Scientist: How does a binder grip a helical surface where leucines and alanines lie among charged side chains? Our target is a DUF3572 domain-containing protein from Alphaproteobacteria, and the binder is a 92-residue minibinder.

The target sequence is MAKREPEPGLQDAETVGLAALAFLAEDAPRLGRFLALTGIGPDQLRSAADAPETLLAVLDHLLGDESLLLVFASTRGIRPETLVPAREALARTLGSETVHE

The starting binder is SLVFFLFIELKDGVLTLYPGDDEIVIEDPNATVEVELKAGNKSKKFRVEIEYDEDEDEYEITVYDENGNEVAESEIDASEDEAYFIVIITQN

This is the structural model for those sequences.
């Protein structure tokens, strides 16, 4: 291994979040459960799918369900350990709107 | 890179595409439609090819860019009474 991987930037974190959202959306029971657990309606999702709040919620949903997370990772060819750094990058974006240092 | 969304609703065996504020109802299970998708203040046209697979009871959605390159593909279980799907398209 020549080099350790860099920390994901916001763009990379958004890409992971969007892939996770697409994975849920491919299966009606999975998407429906996500919407029910988060309280997000379909119209709200259409208007704000790429919002950091939405993508963070998607990643937290997967991180809280290990079996679902593993299916996502194998289906999309994404290593599951990349989700925590992506989630943290999105959370930093949300925190920076109202919090100084 | 630009990211485009195509939202899809399946209801009572009928697909509806939402390429923005507009809706396109798909009444032929084997259809090809052109949609204009937006990313911020940019827009691009895509061709959406829909094919119903009777053996799997699935819709196969394939999206092509203006040059004819496949840029996205999705499979939708047609047995659902009502469901929502999102096809996400990343462009350079």
């Amino acid at each position: 291994m020549a080099k350790r991987e860099p920390e994901p930037g916001l763009q990379d974190a958004e890409t992971v979040g969007l892939a996770a959202l697409a994975f849920l959306a491919e299966d009606a029971p999975r998407l429906g459960r996500f919407l029910a657990l988060t309280g997000i309606g379909p119209d709200q999702l259409r208007s704000a799918a790429d919002a950091p709040e939405t993508l963070l919620a998607v990643l937290d949903h997967l991180l809280g369900d290990e079996s679902l997370l593993l299916v996502f990772a194998s289906t999309r060819g994404i290593r599951p350990e990349t989700l925590v750094p992506a989630r943290e990058a999105l959370a930093r974006t949300l925190g920076s709107e109202t919090v100084h240092e | 890179s630009l990211v485009f969304f195509l939202f899809i609703e399946l209801k009572d065996g009928v697909l509806t595409l939402y390429p923005g504020d507009d809706e396109i109802v798909i009444e032929d299970p084997n259809a090809t439609v052109e949609v204009e998708l937006k990313a911020g203040n940019k827009s691009k046209k895509f061709r959406v090819e829909i094919e119903y697979d009777e053996d799997e009871d699935e819709y196969e959605i394939t999206v092509y860019d203006e040059n004819g390159n496949e840029v996205a593909e999705s499979e939708i279980d047609a047995s659902e009474d009502e469901a929502y799907f999102i096809v996400i398209i990343t462009q350079n």

Colleague: It has to cover the nonpolar patches without stranding the charges away from water. Initially, the binder's first strand sets V3 against target L18, F5 against target L18, A49 and D50, and F7 against target R46, which binder Y18 also meets. On the seventh strand, Y84 touches target P42, I86 target A25 and L45, and I88 target A22. All structures here are computed, as is every verdict on whether binding rises, falls or holds; nothing is measured.

Scientist: Take binder mutations F5L/E80Y/A83T. F5 covers target L18, A49 and D50, while E80 and A83 have no lasting contact.

Colleague: Predicted binding is about unchanged. L5 only grazes A49 and D50, and binder V3 loses L18. However, Y80 rests on target A28 and P29, and T83 brushes A28, so gains may offset losses. The start remains the running best.

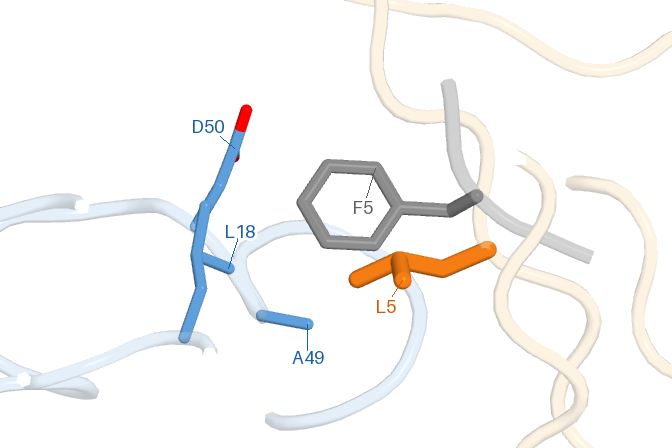
F5L near target L18, A49 and D50, with the old side chain gray, the new one orange and target residues blue. The close-ups each come from a single predicted structure, whose polar contacts are dashed; a bond that most other predictions lack is treated as absent in the text.

Scientist: What about E75Q/A83T? Neither original residue holds on to the target.

Colleague: That variant is predicted to bind worse, with no reliable placement on the target. A83T also appears in the previous, neutral variant, which casts some suspicion on E75Q, but contacts offer no explanation.

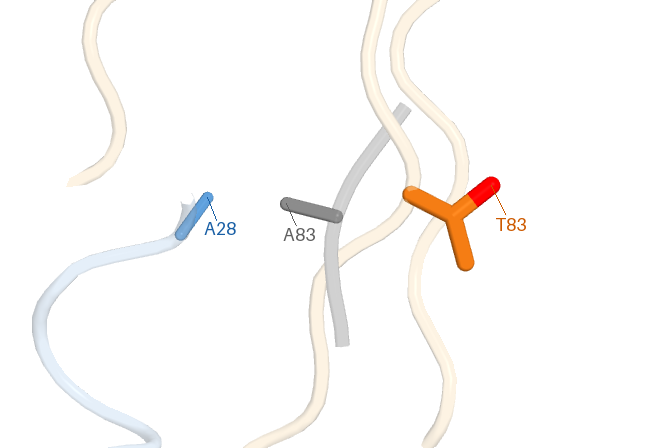
A83T beside target A28.

Scientist: And F7Y/Y84V, where F7 lies against target R46 and Y84 against target P42?

Colleague: Binding is predicted to be worse, and the docking is uncertain. The added hydroxyl may be awkward to bury, or valine too short to cover P42; the pair cannot separate those possibilities.

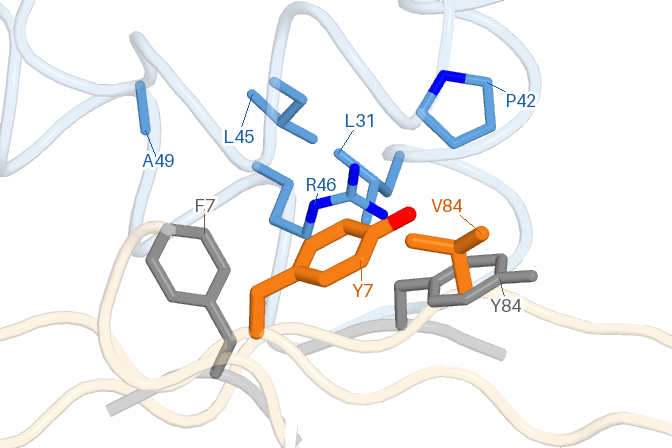
F7Y/Y84V with target L31, P42, L45, R46 and A49.

Scientist: Suppose we take A83P alone. That alanine sits in the seventh strand without a regular target partner.

Colleague: The prediction is worse binding, with no dependable arrangement. Proline lacks a backbone NH and restricts the chain, so it may distort a strand that carries several interface residues.

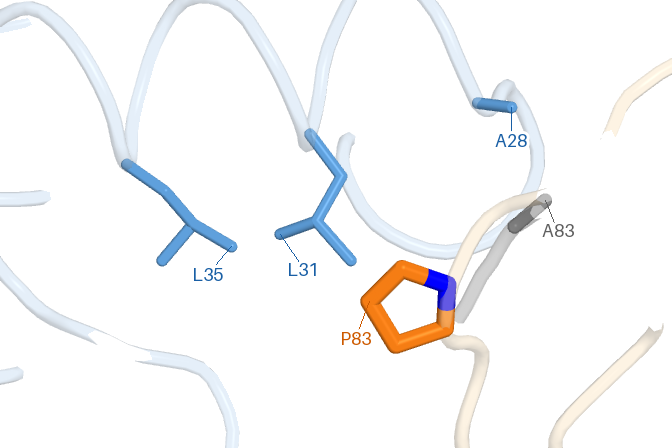
A83P laid onto the earlier design's pose, near target A28, L31 and L35.

Scientist: How about Y18E/E80K/F85M? Binder Y18 leans on target R46, E80 is free of the target, and F85 skims target A28.

Colleague: Together they are predicted to bind worse, and the complex is poorly defined. Glutamate could in principle pair with arginine, but it gives up the ring that lies against it. That is only one candidate cause among these mutations.

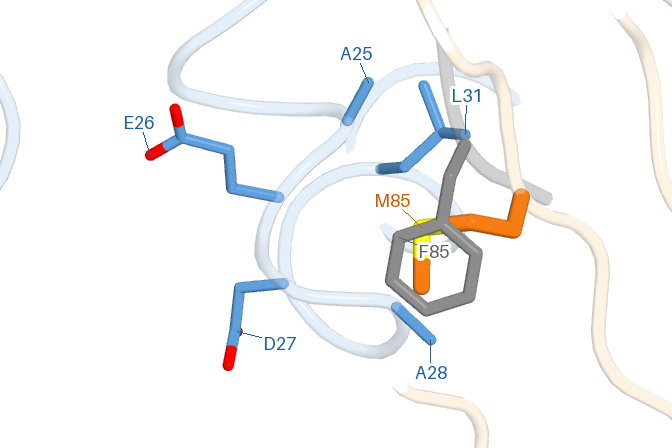
F85M near target A25, E26, D27, A28 and L31.

Scientist: Then E80V by itself, at that loop position with no persistent contact?

Colleague: It is predicted to bind about as well as the running best. Valine finds no partner either, so this position seems to contribute little with either residue.

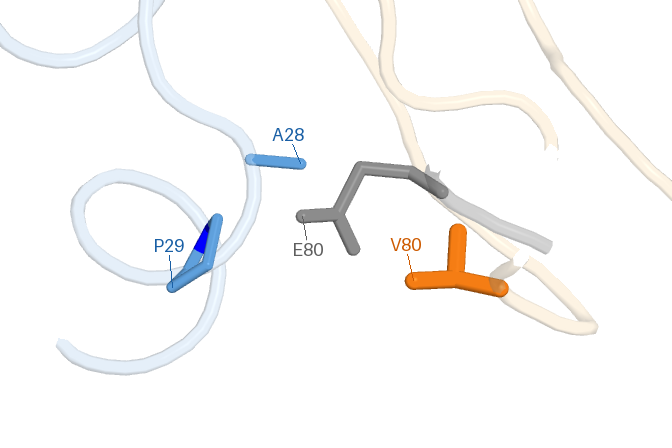
E80V with target A28 and P29.

Scientist: Consider F7Y/A83L, changing the ring on target R46 and the unengaged alanine.

Colleague: This pair is expected to bind worse and has no trustworthy docking. Both variants containing F7Y lose ground, which hints that the hydroxyl is unwelcome, though it is never tested alone. We still have the starting design.

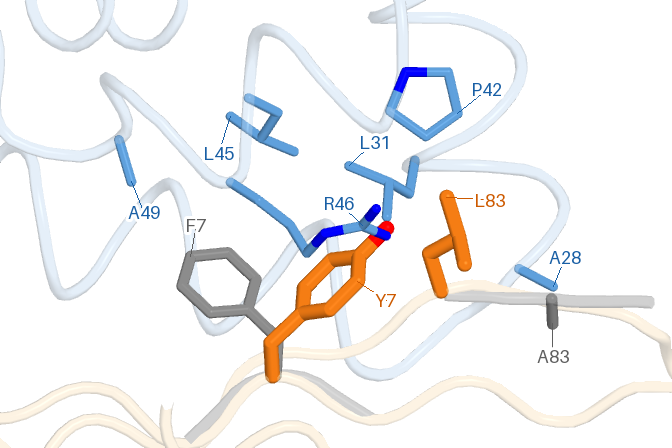
F7Y/A83L laid onto the earlier design's pose, with target A28, L31, P42, L45, R46 and A49.

Scientist: What happens with F85M/I86L/T90S? F85 skims target A28, I86 sits on target A25 and L45, and T90 has no stable contact.

Colleague: The variant is predicted to bind better and becomes the running best. M85 settles against A28, L86 reaches target L21, L45 and A49, and S90 stays unengaged. Flexible methionine and the different branching of leucine may fit this nonpolar surface more closely, but no single mutation can take the credit.

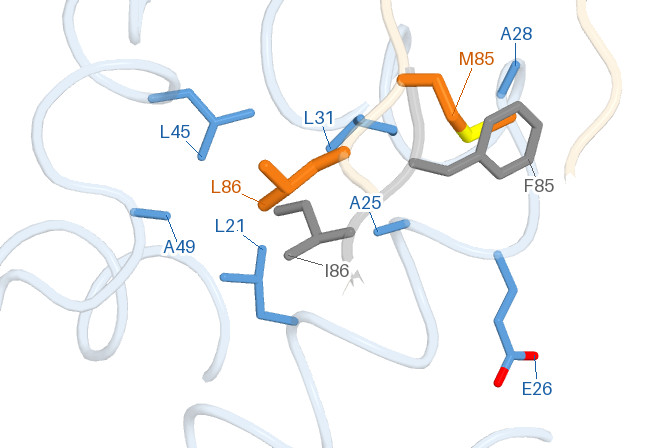
I86L and F85M among target L21, A25, E26, A28, L31, L45 and A49.

Scientist: On that background, what does S74V do? The serine is in the sixth strand and makes no sustained target contact.

Colleague: Predicted binding is far worse, and the binder cannot be placed with confidence. Valine generally suits strands, and the contacts do not explain the drop.

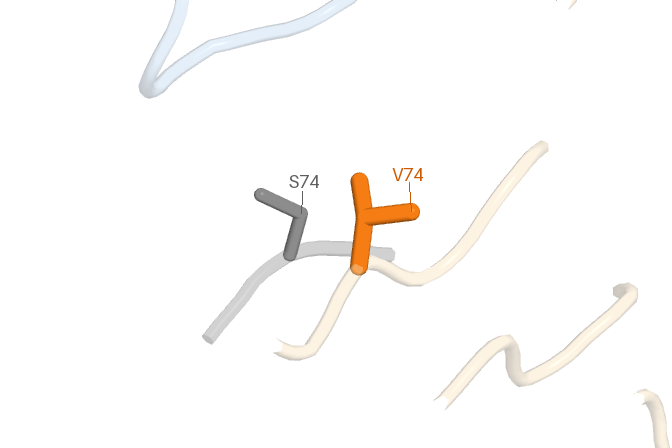
S74V, with no target residue close enough to be drawn.

Scientist: And F5W/Y18K/Y84A? In the running best, F5 covers target L18, A49 and D50, binder Y18 meets target R46, and Y84 touches target L35 and P42.

Colleague: They are predicted to bind far worse, leaving the docking unresolved. Tryptophan may crowd its patch, lysine puts a positive charge near arginine, and alanine removes a broad contact surface. Any of these could be responsible.

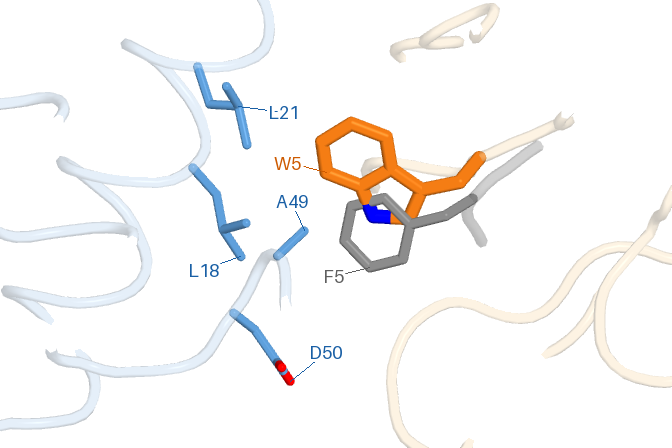
F5W near target L18, L21, A49 and D50.

Scientist: What of L2N/S74V? Neither L2, in a loop, nor S74 keeps contact with the target.

Colleague: This combination is predicted to bind far better, and both mutations enter the running best. V74 lightly touches target E26, binder M85 gains target D27, and N2 has no steady partner. Those small additions hardly explain the gain. Since S74V alone goes the opposite way, its effect appears to depend on position 2, though L2N is never tested by itself.

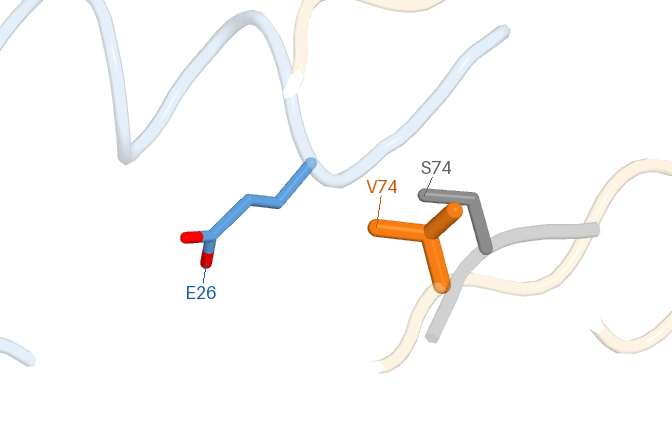
S74V beside target E26.

Scientist: Now Y18F, which removes the hydroxyl from the binder ring lying on target R46?

Colleague: Binding is predicted to stay much the same. F18 still lies on R46, suggesting that the ring supplies the contact and the hydroxyl is dispensable. The running best keeps tyrosine.

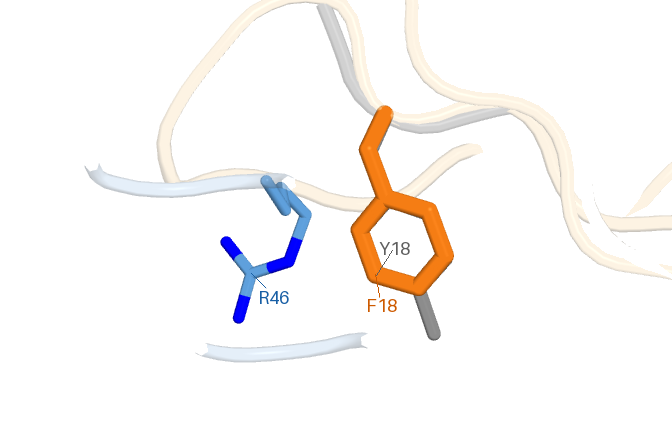
Y18F against target R46.

Scientist: How does F7D fare? By now F7 spans target P42, L45 and R46.

Colleague: It is predicted to bind worse. D7 forms a salt bridge with R46, but the binder shifts. F5 leaves target L18, A49 and D50 for R46, while L86 picks up target L31 and I88 target A25. The charge pair apparently cannot replace a ring that covers both nonpolar residues and arginine.

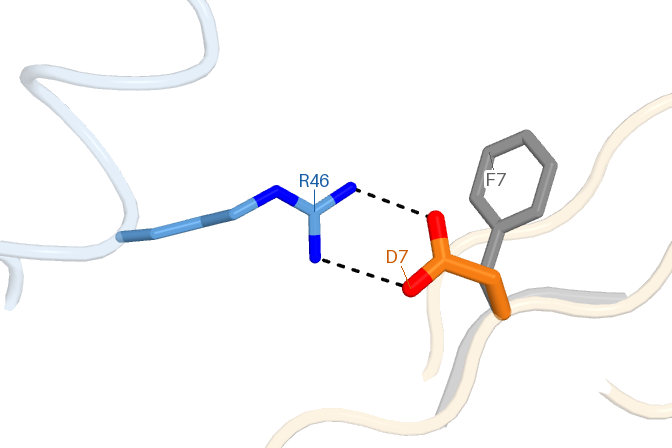
F7D with target R46, the old binder laid onto the new pose.

Scientist: Take F7E/Y18K/D21Y. F7 has those same partners, binder Y18 lies on target R46, and binder D21, in a loop, just reaches R46.

Colleague: Far worse binding is predicted, with no credible placement. The variant removes both existing rings from R46 and a nearby aspartate, while introducing a lysine that could repel it. Their individual effects are unknown.

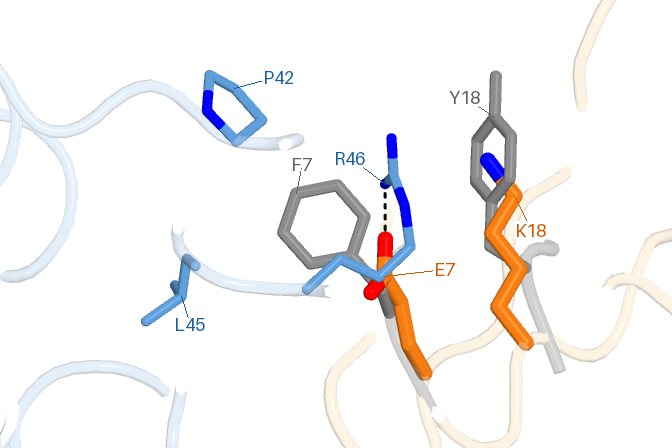
F7E and Y18K near target P42, L45 and R46.

Scientist: What about M85L? The methionine rests along target E26, D27 and A28.

Colleague: Leucine is predicted to bind better, so it joins the running best. It touches the same residues, so the contacts alone do not explain the gain. Perhaps its compact, less flexible side chain fits at a smaller cost in lost motion.

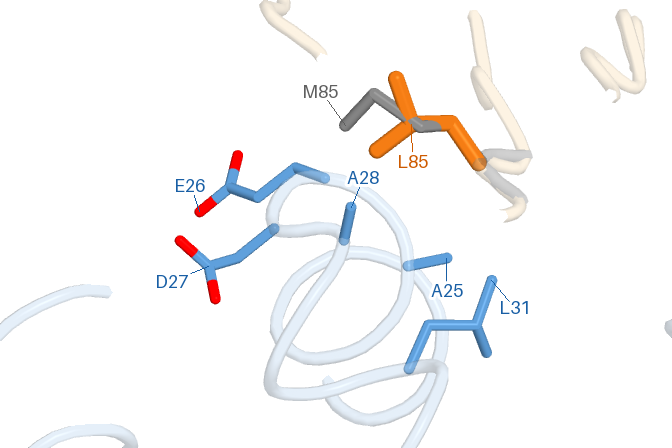
M85L with target A25, E26, D27, A28 and L31.

Scientist: And next door, Y84P, replacing the tyrosine on target P42?

Colleague: Here the prediction is far worse binding and no well-defined complex. Proline removes the aromatic surface and may disturb the strand too. Variants with valine or alanine here also decline, albeit with other mutations, consistent with a need for the ring.

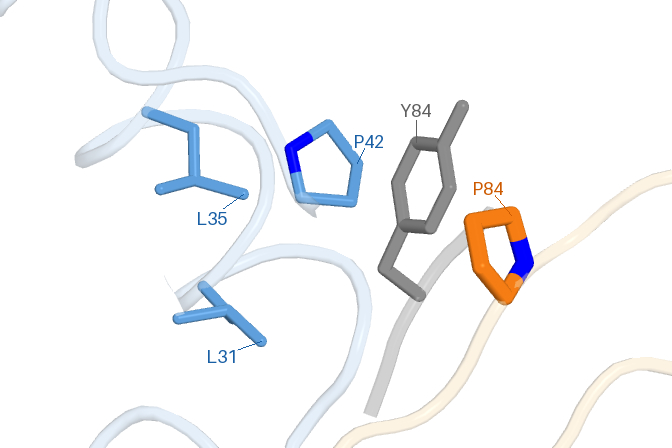
Y84P near target L31, L35 and P42.

Scientist: What does F7Q/L86F give? F7 covers target P42, L45 and R46. L86 nestles against target L21 and L45, and its backbone hydrogen-bonds to that of target A25.

Colleague: The pair is predicted to bind far worse. Q7 hydrogen-bonds to R46 but loses the ring's packing. F86 keeps the backbone bond and touches target A25, L45, R46 and A49, but no longer L21. Lost nonpolar cover at 7 or excess bulk at 86 could account for it.

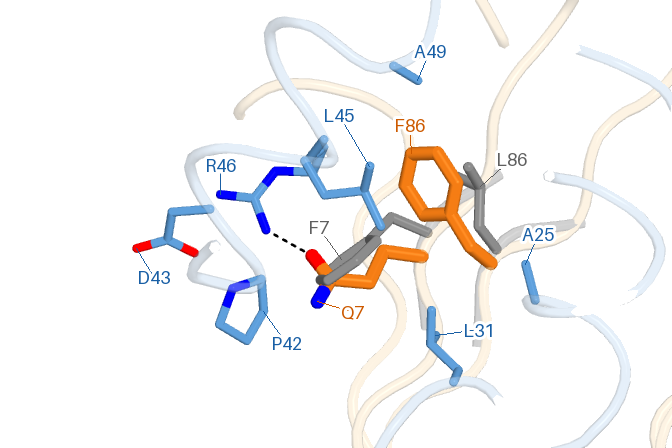
L86F and F7Q among target A25, L31, P42, D43, L45, R46 and A49.

Scientist: Which design is best overall?

Colleague: The one carrying L2N/S74V/F85L/I86L/T90S, which is predicted to bind far better than the start, with a confidently modelled interface.

Its sequence is SNVFFLFIELKDGVLTLYPGDDEIVIEDPNATVEVELKAGNKSKKFRVEIEYDEDEDEYEITVYDENGNEVAEVEIDASEDEAYLLVIISQN

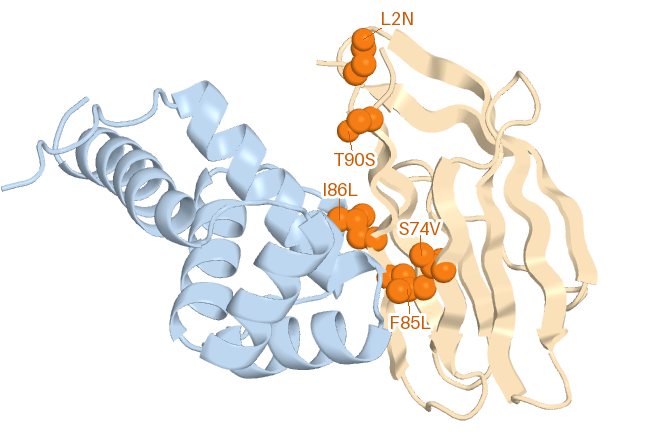
The whole final complex, with the target pale blue, the binder pale orange and side chains that differ from the start as orange spheres.

Scientist: So what does this target want from a binder?

Colleague: The predictions favor aromatic rings alongside aliphatic side chains. Keep binder F5 over target L18, A49 and D50, F7 across target P42, L45 and R46, and Y84 on P42. Binder position 18 takes tyrosine or phenylalanine against R46, and binder D21 forms a salt bridge with that arginine in the final model.

On the seventh strand, they favor L85 along target E26, D27 and A28, L86 on target L21 and L45 with its backbone bond to target A25, and I88 on target L21 and A22. V74 rests on target E26, but is favored only together with N2. Avoid proline at binder positions 83 and 84, be wary of charges at binder position 18, and do not trade the ring at position 7 for a polar contact with R46.